# A nanobody against a Methylophaga RES domain-containing protein

Target, from an unclassified Methylophaga: MKDWNILMIEYEHVMTEKFLGYSMNEQHYRLSSVIREYDRETNTGITESGSRYTFLTPPGKLHPRAQTMYENFCKVKEVSIKLKYEF

Starting nanobody: EVQLVESGGGLVQPGGSLRLSCVGSGRTISLYSMGWYRQAPGQEPEFLARISTKGSADYADSVKGRFTISRDLAKSTVYLQMDYLKPEDTAVYYCNAIDLRTLGEAWGQGTQVTVSS

Backbone model:
Amino acid sequence: MKDWNILMIEYEHVMTEKFLGYSMNEQHYRLSSVIREYDRETNTGITESGSRYTFLTPPGKLHPRAQTMYENFCKVKEVSIKLKYEF
Amino acid sequence: EVQLVESGGGLVQPGGSLRLSCVGSGRTISLYSMGWYRQAPGQEPEFLARISTKGSADYADSVKGRFTISRDLAKSTVYLQMDYLKPEDTAVYYCNAIDLRTLGEAWGQGTQVTVSS
């Protein structure tokens, strides 16, 4: 995954995190299931679905299509959504 | 996962009105934030309106005062009432659902609205 960040999502006082970025395998932007583990030293992650992610870049600026998806989520007033990493 | 089907599009004269419907199936729409978008050929999709799970509505400035989003939970249906239609409102109109817990999205197939004399 490249051109990615972590979504921090708060709904009804429950905080969860998801990977959002460009999937090289699918050649498409992707929102993951809930993150179980993110290892910054190995640039890898595991989600609740059991999917494994390898990150080709540091987290930061989103792929343009992933950015559009993020902006659409921000219109949902019931949840608090932020990007974890500044860029 | 919720499945969405839009209807109610068609040809209408400038100054006219249409009501679009979006029927949700597979899951109740009460669990979702529901929205309407439109896209004209060669343009980026445009946000129009969104209704919260509690029934609170929010609108894009371009349609505020002319468009009204509402829902009927018993019919699992979201509506977009469009008044004072202009040729610039010509587009394919899409219904969108977002699950608040997963951020899963669903989109309908779209319904064409054409405003022309």

The site spans target helix residues Met69, Asn72, Phe73 and Lys75, the loop from Val76 to Val79, and strand residues Tyr11, Lys18, Tyr29 and Leu31. All structures and outcomes here are predictions, with no measurements behind them.

Numbering is sequential along each chain, and residues belong to the binder unless marked as the target's. Each mutant is built on and compared with the incumbent, the best design so far.

## CDR2

Problem: Does p.Ser56Thr make the binder less sticky?

Solution: No, it is predicted to be about equally sticky, so the incumbent stays. Neither serine nor threonine makes lasting contact with the target here.

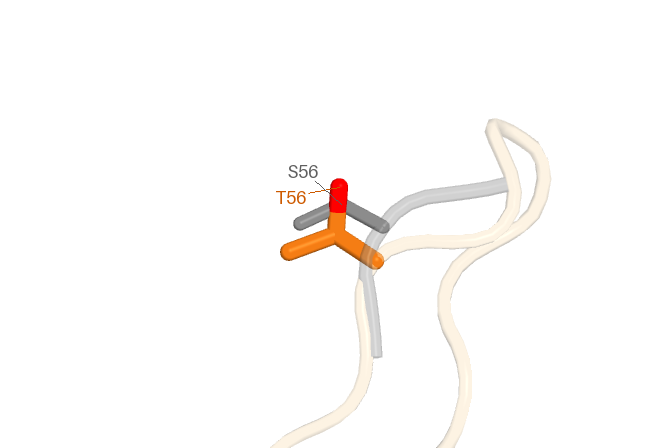
p.Ser56Thr, with the old side chain gray and the new orange; target residues, otherwise blue, are too distant to appear. In every panel, a dashed line is a polar contact in that particular model; the discussion ignores those that don't recur across predictions.

Problem: Would p.Arg50Gln strengthen the grip?

Solution: No, the predicted grip is far weaker. Arg50 rests against target Val76, whereas the mutant has no reliable placement. The shorter, neutral glutamine may lack the necessary reach or charge.

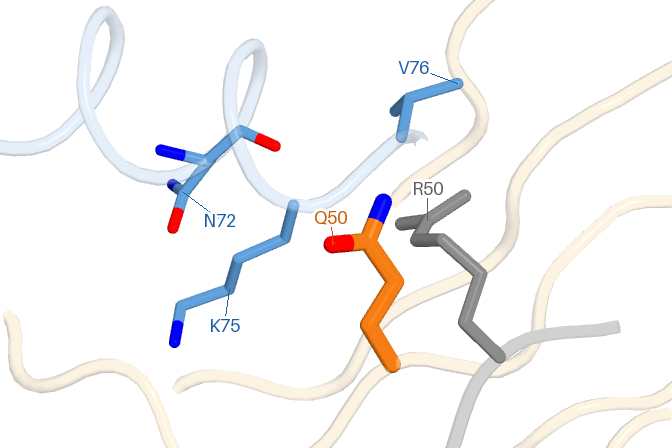
p.Arg50Gln beside target Asn72, Lys75 and Val76.

## CDR3 and its neighboring loops

Problem: Is the p.Thr28Ser, p.Leu31Gly, p.Leu100Ile mutant expected to keep, gain or lose binding?

Solution: It is expected to gain, and becomes the incumbent. CDR1 positions 28 and 31 lack stable contacts before and after. In CDR3, Ile100 retains leucine's contacts with target Tyr11 and Glu78 but loses Val79. Thr53 adds packing against target Glu78, and Asp58 against target Lys77. CDR2 may sit more snugly, though no single mutation can be credited.

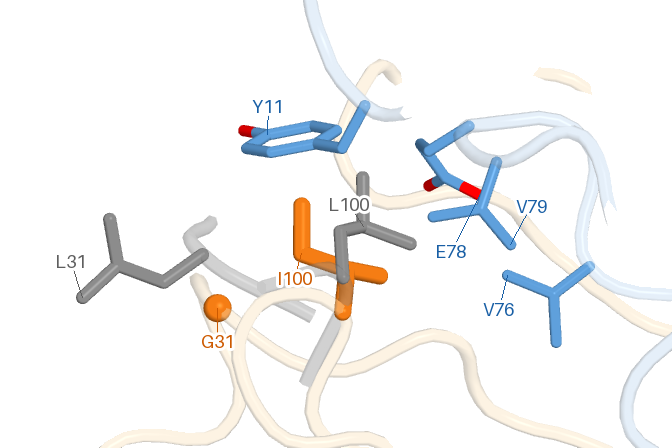
p.Leu100Ile and p.Leu31Gly with target Tyr11, Val76, Glu78 and Val79.

Problem: Would the p.Ser52Tyr, p.Thr102Asp, p.Leu103Ile mutant bind less well?

Solution: Yes, far less well in the prediction, which finds no dependable arrangement. In the incumbent, Ser52 grazes target Glu78, Thr102 makes a backbone hydrogen bond with target Lys18, and Leu103 lies against target Ile9, Phe73 and Ile81. Tyrosine's bulk is one possible cause.

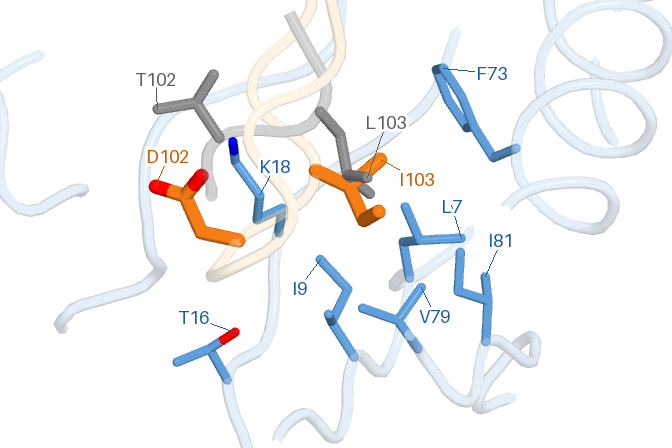
p.Leu103Ile and p.Thr102Asp near target Ile9, Lys18, Phe73 and Ile81.

## Around target Val76

Problem: Does p.Ser33Ala, in CDR1, make the binder less sticky?

Solution: Yes, predicted binding drops sharply. Alanine touches target Val76 as serine does, and Glu105 gains a hydrogen bond to target Tyr29, but Arg50 loses contact with target Val76. The serine hydroxyl may help organize this patch.

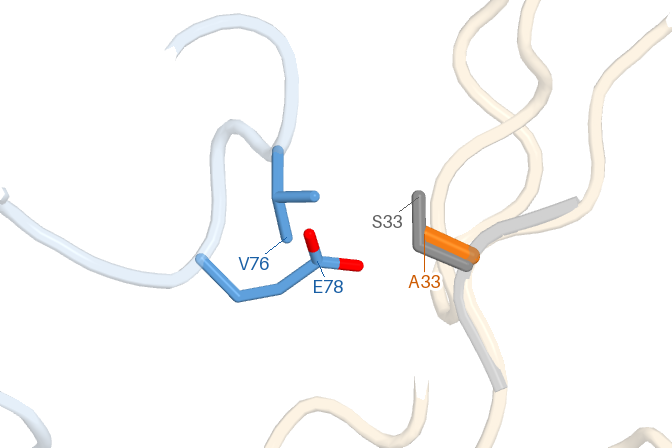
p.Ser33Ala beside target Val76 and Glu78.

Problem: Would p.Ser33Trp, p.Arg50Gln and p.Ser56Trp together strengthen the grip?

Solution: No, the modelled grip is much weaker, and the position on the target is uncertain. In the incumbent, Ser33 meets target Val76, Arg50 meets target Lys75 and Val76, and Ser56 now hydrogen-bonds to target Lys77. Gln50 already fares badly alone, so the tryptophans' share is unknown.

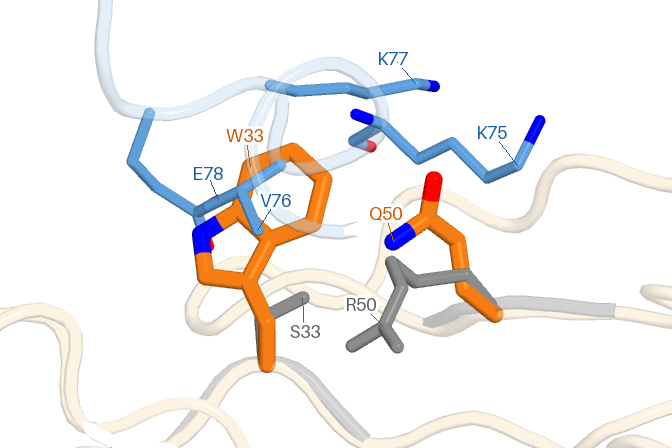
p.Ser33Trp and p.Arg50Gln laid onto the incumbent's pose, with target Lys75 to Glu78.

## The CDR3 face

Problem: Is p.Ile100Val expected to keep, gain or lose binding?

Solution: A gain is expected, and Val100 is carried forward. Both side chains nestle against target Tyr11 and Glu78, so the contacts do not explain the improvement. Valine, one carbon smaller, may fit more easily.

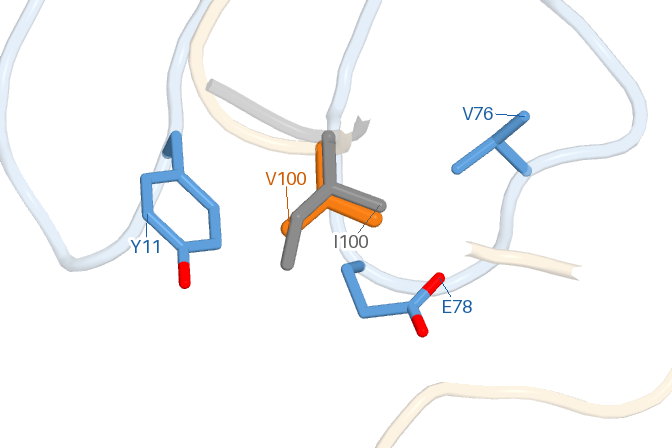
p.Ile100Val with target Tyr11, Val76 and Glu78.

Problem: Would the p.Arg50Gln, p.Ser56Asp, p.Ile98Asn mutant bind less well?

Solution: Yes, predicted binding is far poorer, with no trustworthy complex. Polar asparagine seems ill suited to Ile98's hydrophobic partners, target Phe73 and Val76. Aspartate could in principle pair with Ser56's partner, target Lys77, but Gln50 alone might account for the loss.

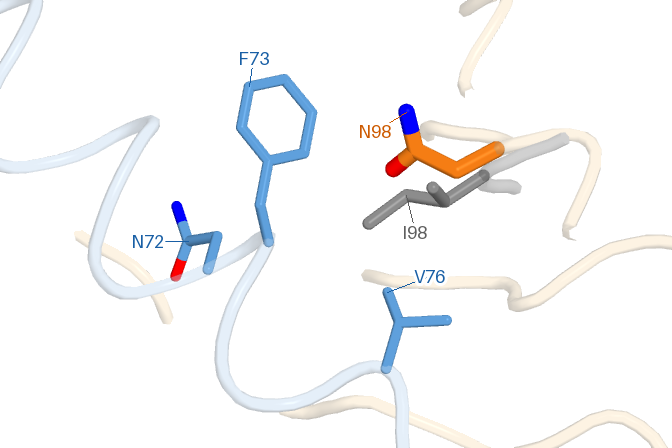
p.Ile98Asn beside target Asn72, Phe73 and Val76.

Problem: Do p.Thr53His, p.Ile98Tyr and p.Glu105Val make the binder less sticky?

Solution: Yes, much less by prediction, and its placement is unresolved. In the incumbent, Thr53 in CDR2 holds target Glu78 through backbone and side-chain hydrogen bonds, while Glu105 only brushes target Met69 and Asn72. Rings at 53 and 98 may disrupt the fit against target Glu78 and Phe73.

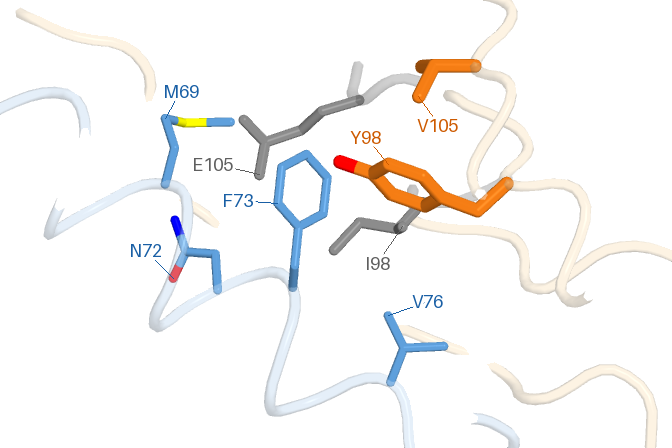
p.Ile98Tyr and p.Glu105Val with target Met69, Asn72, Phe73 and Val76.

Problem: Would p.Lys54Glu, p.Asp99His and p.Leu103Gly strengthen the grip?

Solution: Yes, the predicted grip is stronger, making this the incumbent. Positions 54 and 99 have no persistent contacts either way. Gly103 gives up leucine's packing against target Ile9, Phe73 and Ile81, and only skims target Leu31, Met69 and Phe73.

Elsewhere, Ser52 replaces Asp58 in packing against target Lys77, Ile98 reaches target Asn72, and Glu105 hydrogen-bonds to target Tyr29. Glycine's flexibility might let CDR3 settle, but the charge changes could equally matter.

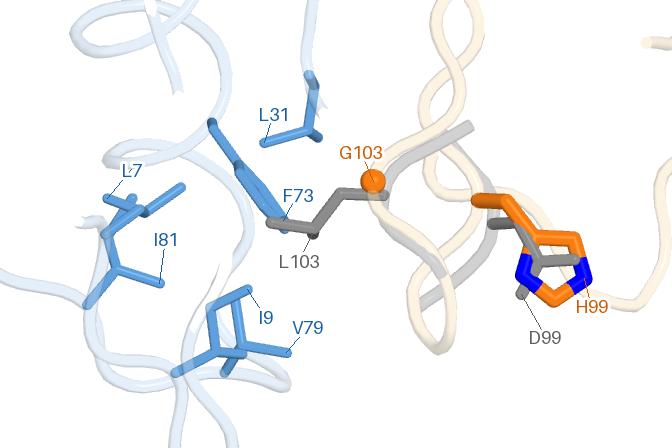
p.Leu103Gly and p.Asp99His near target Ile9, Leu31, Phe73 and Ile81.

## The target's loop and helix

Problem: Is the p.Arg50Ile, p.Ser52Asn, p.Asp58Tyr mutant expected to keep, gain or lose binding?

Solution: A large loss is expected, with no credible docking. Tyrosine cannot reproduce the incumbent's salt bridge from Asp58 to target Lys77. Ser52's contact with that lysine and Arg50's with target Lys75 and Val76 are also at stake.

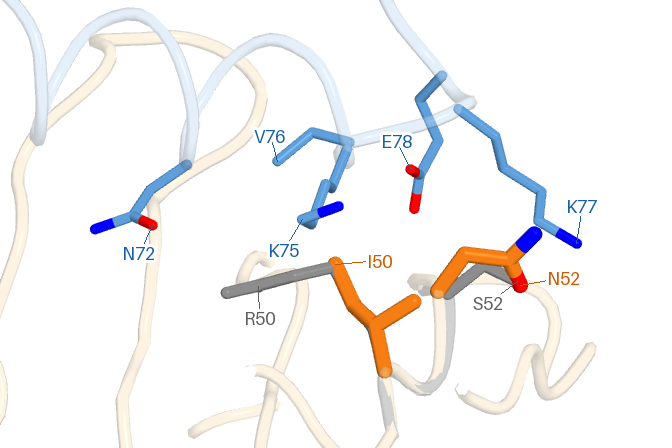
p.Arg50Ile and p.Ser52Asn laid onto the incumbent's pose, with target Asn72 and Lys75 to Glu78.

Problem: Would the p.Ser33Ala, p.Ile98Leu, p.Arg101Lys mutant bind less well?

Solution: Yes, modelled binding is far worse, and the pose is doubtful. Leucine changes the branching against target Asn72, Phe73 and Val76, and lysine removes arginine's flat guanidinium group near target Tyr11. However, Ala33 is already costly alone.

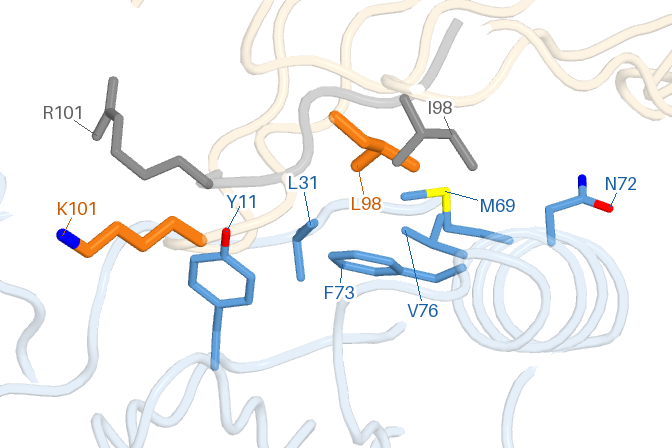
p.Ile98Leu and p.Arg101Lys with target Tyr11, Asn72, Phe73 and Val76.

Problem: Do p.Ser56His, p.Thr102Val and p.Glu105Asp make the binder less sticky?

Solution: Yes, predicted stickiness falls steeply, and no clear binding mode emerges. In the incumbent, Glu105 hydrogen-bonds to target Tyr29 and Asn72 and leans on target Met69; aspartate may be too short. The hydrogen bonds of Ser56 and Thr102, to target Lys77 and Lys18 respectively, could also suffer.

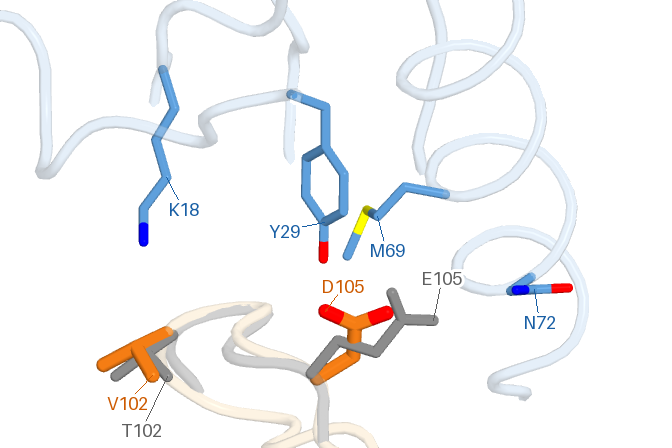
p.Glu105Asp and p.Thr102Val laid onto the incumbent's pose, with target Lys18, Tyr29, Met69 and Asn72.

Problem: Would p.Ser33Met, p.Ser52Thr and p.Gly103Asn strengthen the grip?

Solution: No, the computed grip is far weaker, with no convincing placement. Each mutation enlarges a small residue: Ser33 at target Val76, Ser52 at target Lys77, and Gly103 near target Phe73. Crowding is plausible, although position 103 accommodates leucine in earlier designs.

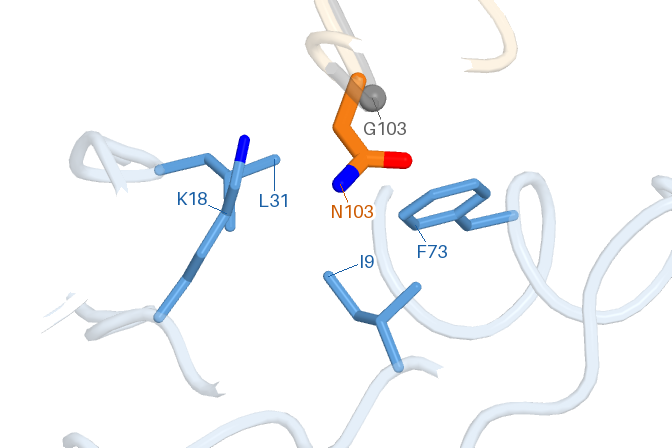
p.Gly103Asn laid onto the incumbent's pose, with target Ile9, Lys18, Leu31 and Phe73.

Problem: Is the p.Ser52Lys, p.Val100Ile, p.Glu105Pro mutant expected to keep, gain or lose binding?

Solution: It is expected to lose heavily, and its orientation is unsettled. Lys52 would bring positive charge beside target Lys77, and proline cannot make Glu105's side-chain hydrogen bonds. Ile100 is the less likely cause, since an earlier incumbent carries it against target Tyr11.

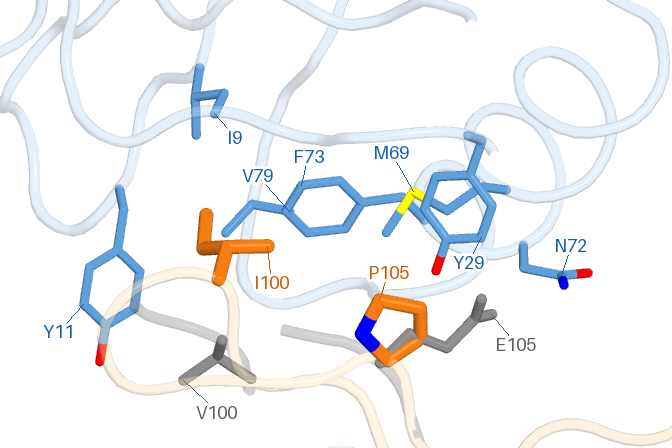
p.Val100Ile and p.Glu105Pro laid onto the incumbent's pose, with target Tyr11, Tyr29, Met69 and Asn72.

Problem: Would p.Ile98Thr bind less well?

Solution: Yes, far less well in the prediction, which cannot place it reliably. Threonine keeps isoleucine's branching but is smaller and polar, suggesting that target Phe73 and Val76 need a fuller hydrophobic partner.

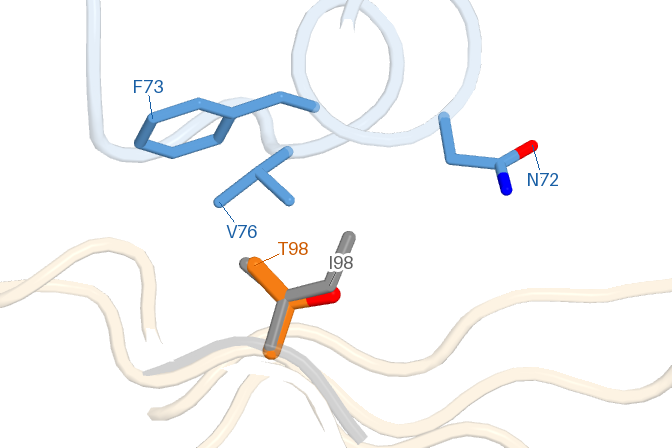
p.Ile98Thr laid onto the incumbent's pose, with target Asn72, Phe73 and Val76.

## What this target wants

The best design carries p.Thr28Ser, p.Leu31Gly, p.Lys54Glu, p.Asp99His, p.Leu100Val and p.Leu103Gly. It is predicted to bind far better than the start, through a confidently modelled interface.

Final nanobody: EVQLVESGGGLVQPGGSLRLSCVGSGRSISGYSMGWYRQAPGQEPEFLARISTEGSADYADSVKGRFTISRDLAKSTVYLQMDYLKPEDTAVYYCNAIHVRTGGEAWGQGTQVTVSS

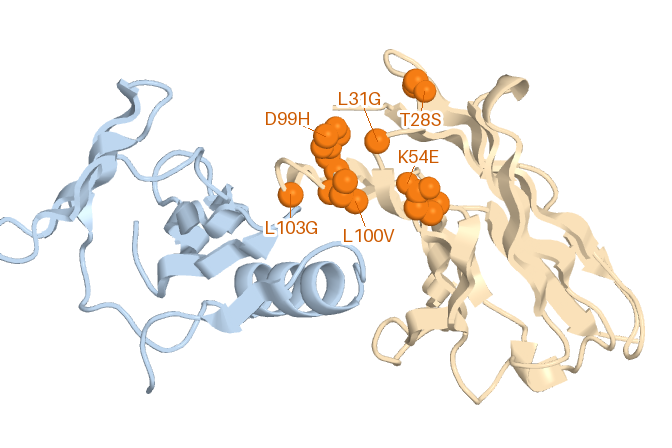
The final complex, with the target pale blue, the binder pale orange and mutated side chains as orange spheres.

The predictions favor surrounding target Val76 with small, polar Ser33, long Arg50 and hydrophobic Ile98, which also covers target Phe73. Each loses heavily when replaced alone. Against target Tyr11, compact Val100 is preferred to isoleucine.

The other contacts are less directly tested. Target Lys77 takes small serines at 52 and 56 and acidic Asp58, while target Glu78 takes Thr53's hydrogen bonds. Arg101 meets target Tyr11, Thr102 bonds to target Lys18, and Glu105 spans target Tyr29 and Asn72. Framework Tyr37 and Phe47, never varied, meet target Asn72 and Lys75 respectively. Position 103 can do without a large hydrophobic side chain.

The predictions argue against removing the hydroxyl at 33, shortening Arg50 or making 98 polar. More tentatively, they disfavor added bulk in CDR2 beside the target's loop.